Target, the calponin-homology domain of mouse filamin-B: KIQQNTFTRWCNEHLKCVNKRIGNLQTDLSDGLRLIALLEVLSQKRMHHKYHQRPTFRQMKLENVSVALEFLDHESIKLVSIDSKAIVDGNLKLILGLVWTLILHYS

Starting binder, a nanobody: ELQLVESGGGLVQAGGSLTVSCAASGRTFSDLYMAWSRQAPGKERELVAGILTDDDTFYADTVKGRFTISRDNAKNTLYLQMNSLKPEDTAMYYCAALLIEDGRPPEFRLYWGQGTQVTVSG

In silico complex, binder last:
Amino acid sequence: KIQQNTFTRWCNEHLKCVNKRIGNLQTDLSDGLRLIALLEVLSQKRMHHKYHQRPTFRQMKLENVSVALEFLDHESIKLVSIDSKAIVDGNLKLILGLVWTLILHYS
Amino acid sequence: ELQLVESGGGLVQAGGSLTVSCAASGRTFSDLYMAWSRQAPGKERELVAGILTDDDTFYADTVKGRFTISRDNAKNTLYLQMNSLKPEDTAMYYCAALLIEDGRPPEFRLYWGQGTQVTVSG
Repeated sequence: KIQQNTFTRWCNEHLKCVNKRIGNLQTDLSDGLRLIALLEVLSQKRMHHKYHQRPTFRQMKLENVSVALEFLDHESIKLVSIDSKAIVDGNLKLILGLVWTLILHYS
Repeated sequence: ELQLVESGGGLVQAGGSLTVSCAASGRTFSDLYMAWSRQAPGKERELVAGILTDDDTFYADTVKGRFTISRDNAKNTLYLQMNSLKPEDTAMYYCAALLIEDGRPPEFRLYWGQGTQVTVSG
């Protein structure tokens, strides 16, 4: 709980410059859009592939998150046991691991 | 002020095992979000393993099943047990800790130790 709040605050400090906010880290990355925004802010790069601006279906959300995970692979960030399903389905443990990985890589 | 000091590195044969340690001082250990990273010559620093405040762990794919991160809050010490070592694991291993200083805006401070060298031959 305290850990989730701290990591959410970290994400939001970076997302301020693009006027985006995470309220609940467990659920709010599920459509991929805020994760993509966060990665672009942290890296100062753009995604390599197009993604859905209005991801209304689960498959679209999975595709958006996959774009983000492919970007991380291109950045040589290796993650364990996290895939698009983990993020879309709100696996909090794996989401916290992802955020910690981003903190270590981009800080 | 938080200080992180790694120890336990050395030369080891491929297939061998080694444990590295990171002693933390200056702050309460249980308030820290901690991880191990490593950097081989000419390469970027990469995450190896991390530990959450509830002791849940995560690992880079390259070390999963071979390395174990753990900590002992009573001793203020973070550990990385490395088994089945490969020459590719040769690197300087760094302990990292994240501290949040409350405020508006909050300050996030990432602390690194000096590193301990692990060299895997053969």

The site is largely helical. The binder's Y33, A35, F58 and L98 gather around the target's W100, its framework meets target L104, and its CDR3 loop reaches target T6, R9 and W10. Numbering is sequential along each chain, not by an antibody scheme. All structures and outcomes here are computed predictions, unverified by experiment.

## Mutant 1: Y33S+A35D

Binder Y33 lies against target Q3, T6, F7 and W100, hydrogen-bonding to T6, and binder A35 also touches W100. What does Y33S+A35D do to binding?

It severely impairs predicted binding, and no reliable pose emerges. Losing the ring or burying a charge beside W100 could each be responsible.

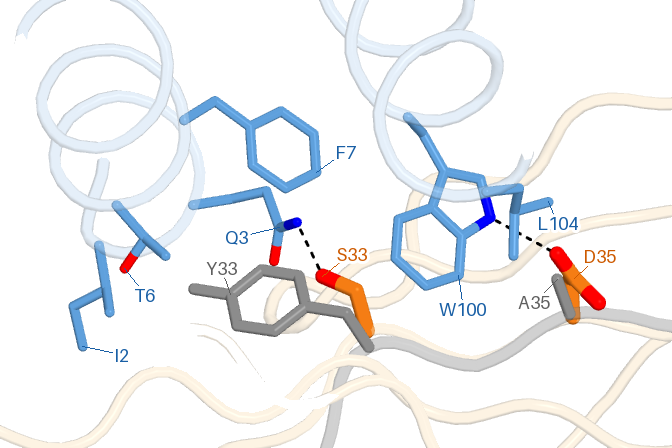
Y33S+A35D, with old side chains gray, new ones orange, and target residues, including T6, F7 and W100, blue. Here and below, any dashes link polar atoms that lie close in one sampled model; the discussion ignores those that don't recur across predictions.

## Mutant 2: I51P+F108I

Binder I51 grazes target W100, while binder F108 rests on target R9 and W10. What would you anticipate from I51P+F108I?

A decline in predicted binding, with the pose left uncertain. Proline may distort the strand entering CDR2, though neither swap is tested alone.

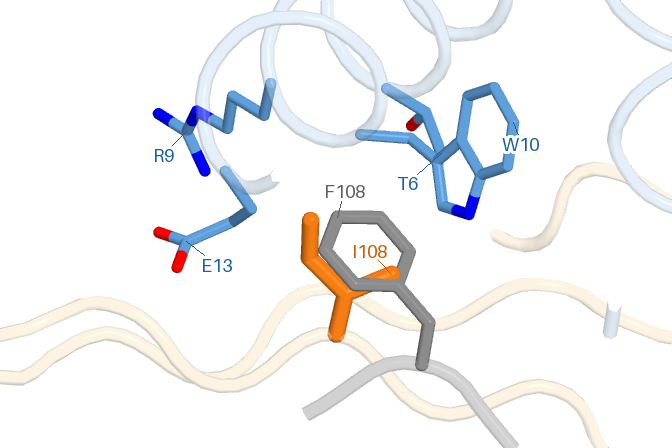
F108I beside target R9, W10 and E13.

## Mutant 3: R104G

Binder R104, in CDR3, has no lasting target contact. Is R104G likely to gain or lose affinity?

Likely neither; predicted affinity holds. Glycine makes no lasting contact either, suggesting that the arginine is dispensable.

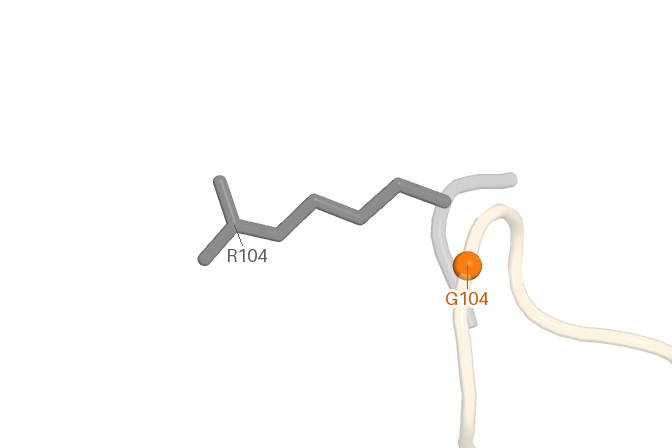
R104G, with the old binder overlaid on the new pose and no target residue near enough to draw.

## Mutant 4: Y33W+I100V

Binder Y33 touches target Q3, T6, F7 and W100, and binder I100 touches T6. If the running best acquires Y33W+I100V, which way does binding move?

Probably nowhere; the prediction stays flat. Both new residues keep these neighbours, though the hydrogen bond to T6 goes. A new one from the binder's T57 backbone to target K93 may compensate.

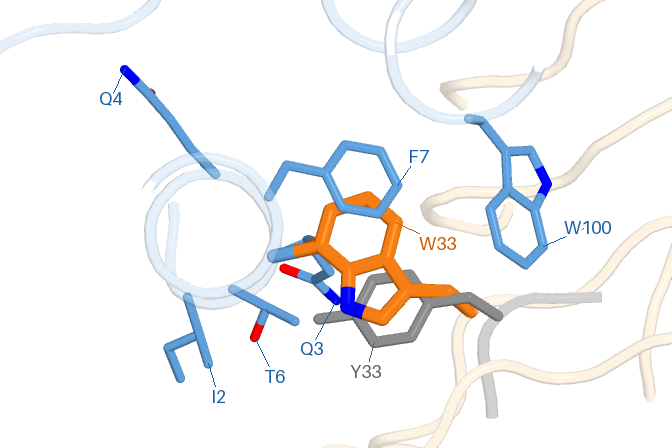
Y33W among target Q3, T6, F7 and W100.

## Mutant 5: D54N+Y59H

In the binder's CDR2, D54 has no stable contact and Y59 skims target V80. Does D54N+Y59H bind better or worse than the running best?

Neither, as modelled. N54 and H59 stay similarly peripheral, and a new hydrogen bond from binder D61 to the target's S81 backbone brings no evident benefit.

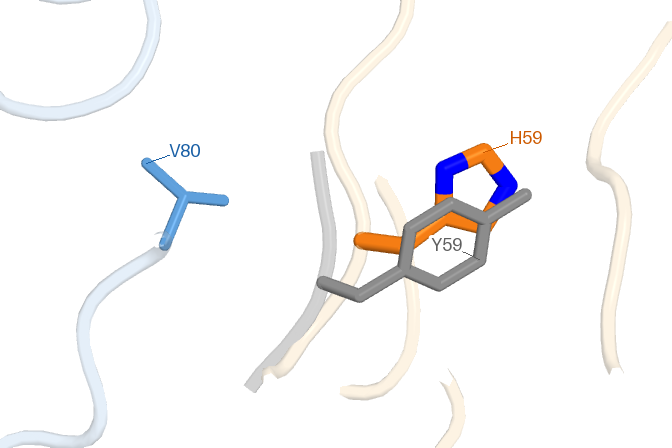
Y59H near target V80.

## Mutant 6: I100V

Binder I100, in CDR3, leans on target T6. How does I100V alone affect binding?

It improves predicted binding, and this mutant replaces the start as the running best. Valine, one carbon smaller, still meets T6, so the contacts don't explain the gain. Y33W may have masked it earlier.

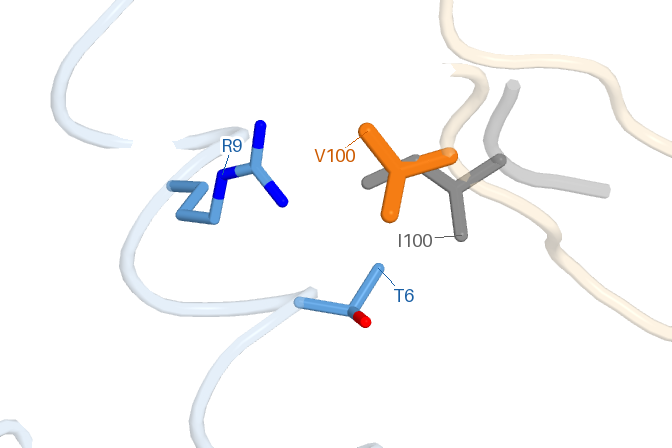
I100V beside target T6 and R9.

## Mutant 7: A35Y

Binder A35 sets its methyl group against target W100. What would you expect from A35Y?

A steep decline in predicted binding, with no dependable pose. There is probably no room for tyrosine here. The earlier loss involving A35D also fits a small, nonpolar space.

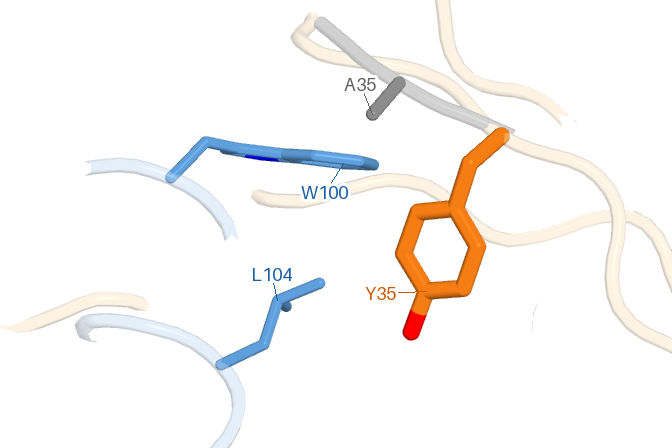
A35Y beside target W100 and L104.

## Mutant 8: L98N

Binder L98 nestles against the hydrophobic target residues F7, W100 and I103. Does L98N gain or lose affinity?

Affinity is expected to hold. The pose shifts, and N98 hydrogen-bonds to target Q3 while still touching W100. The binder's M34 backbone bonds to W100 and its D56 forms a salt bridge with target K93, perhaps offsetting lost contacts with target V80, S81 and L104.

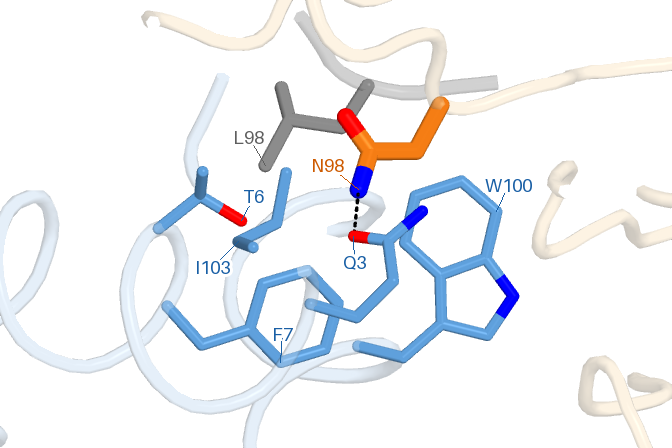
L98N among target Q3, F7, W100 and I103.

## Mutant 9: L52Q+V100Y

Binder L52 contacts target Q3 and L96, and binder V100 contacts target T6. Where would L52Q+V100Y send binding?

Sharply downward, the model predicts, and it finds no convincing pose. Polar glutamine may suit L96 poorly, tyrosine may crowd T6, or both.

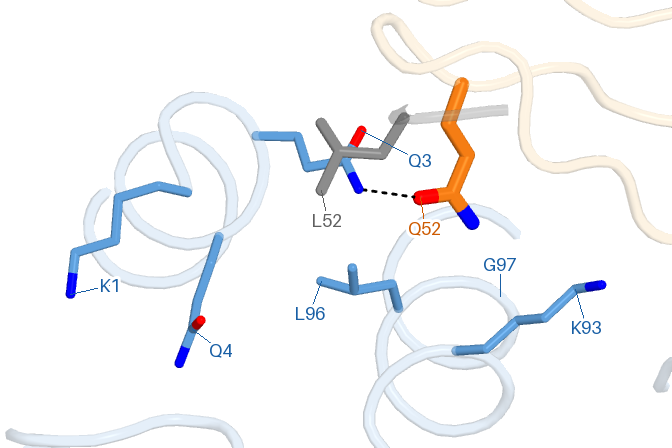
L52Q near target Q3, K93 and L96.

## Mutant 10: D56G

In the running best, binder D56 only brushes target K93. Is D56G a better or worse binder?

It is predicted to be about the same. Glycine gives up that faint contact, which apparently contributes little.

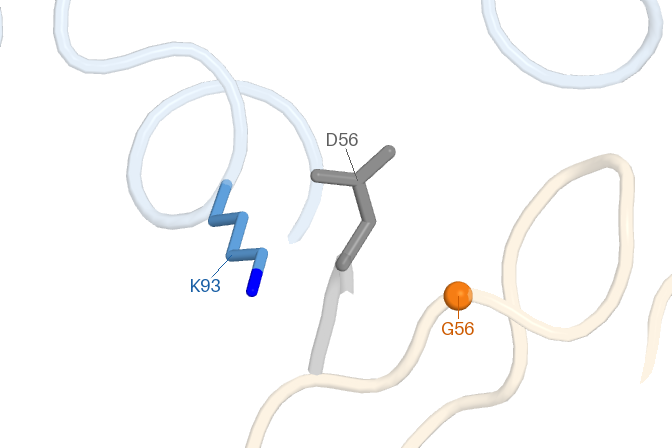
D56G near target K93.

## Mutant 11: D56S+R109E

Binder D56 grazes target K93, and binder R109 has no regular partner on the target. What does D56S+R109E do to binding?

It has essentially no predicted effect. Neither new residue engages the target, so charge here seems unimportant. Hydrogen bonds appear from binder Y33 to target T6 and from the binder's T57 backbone to K93, without a net gain.

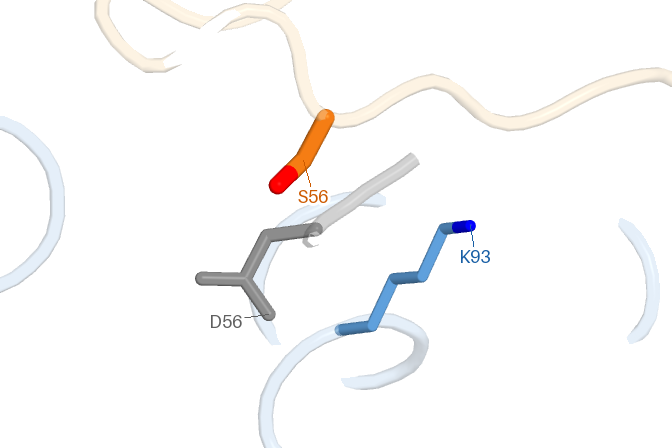
D56S near target K93.

## Mutant 12: F58K+L110T

Binder F58 covers target V80, G97 and W100, while binder L110 meets target W100 and L104. What would you anticipate from F58K+L110T?

A large decline in predicted binding, and no trustworthy pose. Both swaps bring polar groups to a hydrophobic surface, a plausible cause, though their shares cannot be separated.

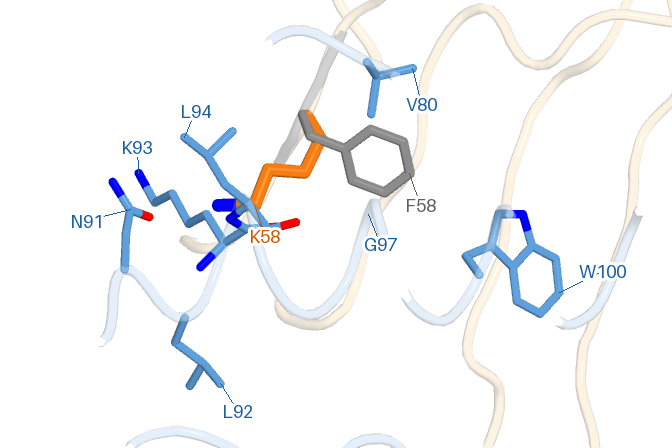
F58K overlaid on the earlier design's pose, near target V80, K93, G97 and W100.

## Mutant 13: D31V

Binder D31, in CDR1, makes no persistent target contact. Is D31V likely to gain or lose affinity?

It is predicted to lose affinity. Valine makes no such contact either. Elsewhere, the binder gains hydrogen bonds to target Q3, T6 and W100, while its L47 leaves target V80. These changes don't readily explain the loss.

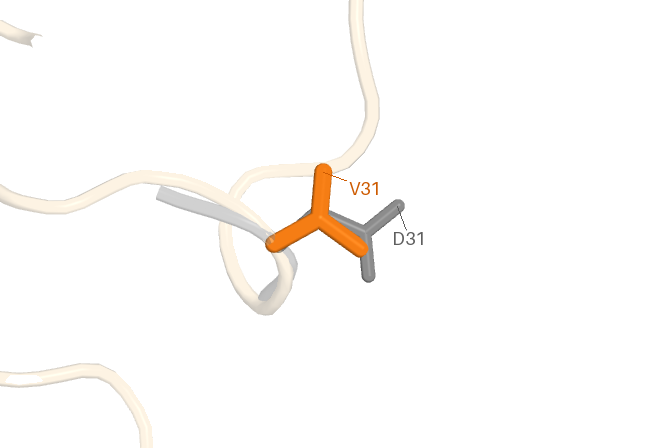
D31V, with the old binder overlaid on the new pose and no target residue within drawing range.

## Mutant 14: P106K

Binder P106 rests against target E13. If the running best takes on P106K, which way does binding move?

Downward, according to the prediction. Lysine lies against target R9 instead. Pairing two positive charges may hurt, as may losing proline's stiffening of CDR3.

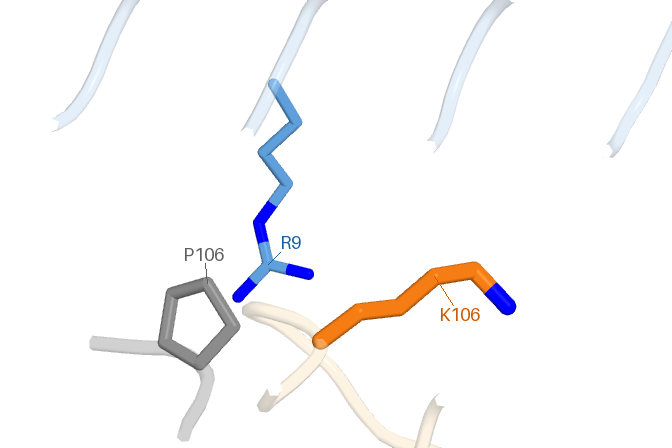
P106K beside target R9, with the old binder overlaid on the new pose.

## Mutant 15: Y33P+Y59Q

Binder Y33 sits against target Q3, F7 and W100, and binder Y59 just reaches target V80 and S81. Does Y33P+Y59Q bind better or worse?

Better; predicted binding improves, and both swaps join the running best. P33 keeps all three neighbours, and Q59 grazes V80, which binder L47 leaves. The binder's M34 backbone gains a hydrogen bond to W100. Proline may shape CDR1 to favor that bond, but neither swap is isolated.

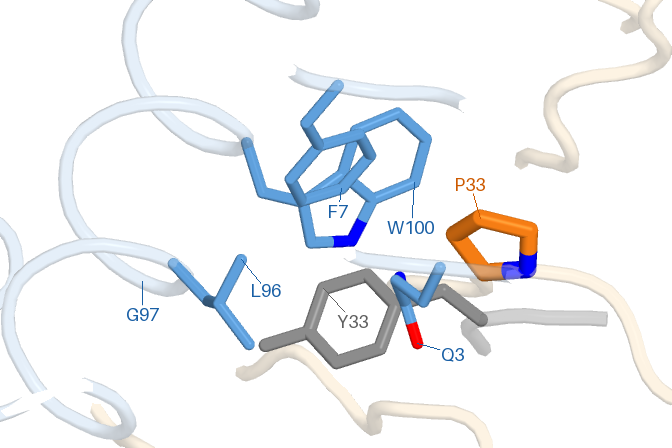
Y33P among target Q3, F7 and W100.

## Mutant 16: R104G+F108D

Binder R104 has no lasting contact, while binder F108 lies across target R9, W10 and E13. How does R104G+F108D affect binding?

It greatly improves predicted binding, and both swaps are kept. Neither new residue holds onto the target. Instead, binder T53 gains a hydrogen bond to target Q3, and binder Q59 settles against target V80, bonding backbone to backbone. Binder L47, F58 and D61 lose contacts with target L104, V80 and S81, respectively.

R104G alone is neutral in the starting design, which points to F108D or the combination. Removing the ring may let the binder seat differently.

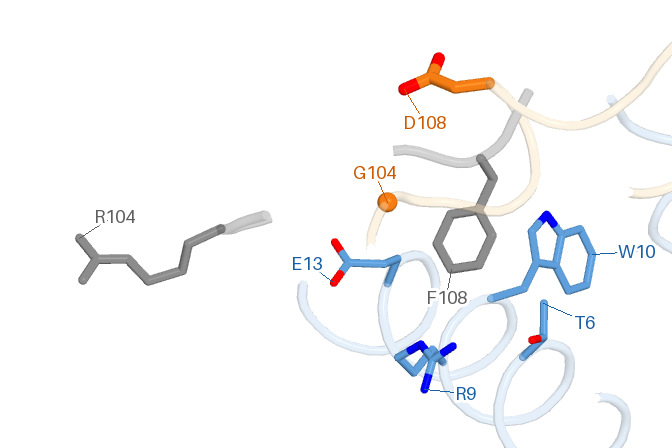
R104G+F108D with target T6, R9, W10 and E13.

## What the target wants

The overall best carries Y33P+Y59Q+I100V+R104G+F108D and is predicted to bind far better than the start, with a confidently modelled interface.

Its sequence: ELQLVESGGGLVQAGGSLTVSCAASGRTFSDLPMAWSRQAPGKERELVAGILTDDDTFQADTVKGRFTISRDNAKNTLYLQMNSLKPEDTAMYYCAALLVEDGGPPEDRLYWGQGTQVTVSG

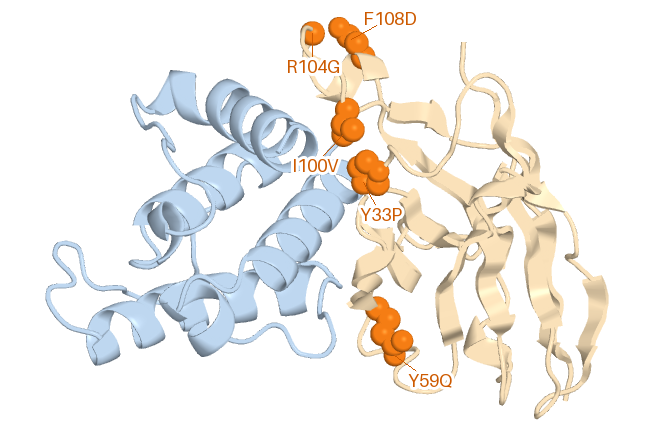
The whole final complex, with the target pale blue, the binder pale orange, and side chains that differ from the start as orange spheres.

The predictions favor a largely nonpolar cradle for target W100, built from binder P33, A35, L52, F58, L98 and L110, with framework L47 and W112 covering target T101 and L104. Binder position 35 does best small, and position 100 as a compact valine against target T6. Position 33 need not be aromatic, and 98 tolerates asparagine.

Around this core, the favored design makes backbone hydrogen bonds from binder M34, T53, Q59 and D61 to target W100, Q3, V80 and K78, respectively. It keeps proline at binder position 106 and needs no ring at 108, while 54, 56, 104 and 109 tolerate the swaps tried.

The predictions argue against binder tyrosine at 35, lysine at 106 and valine at 31. On the weaker evidence of paired swaps, they also discourage charge at 35, proline at 51, a large ring at 100, and polar side chains at 52, 58 and 110.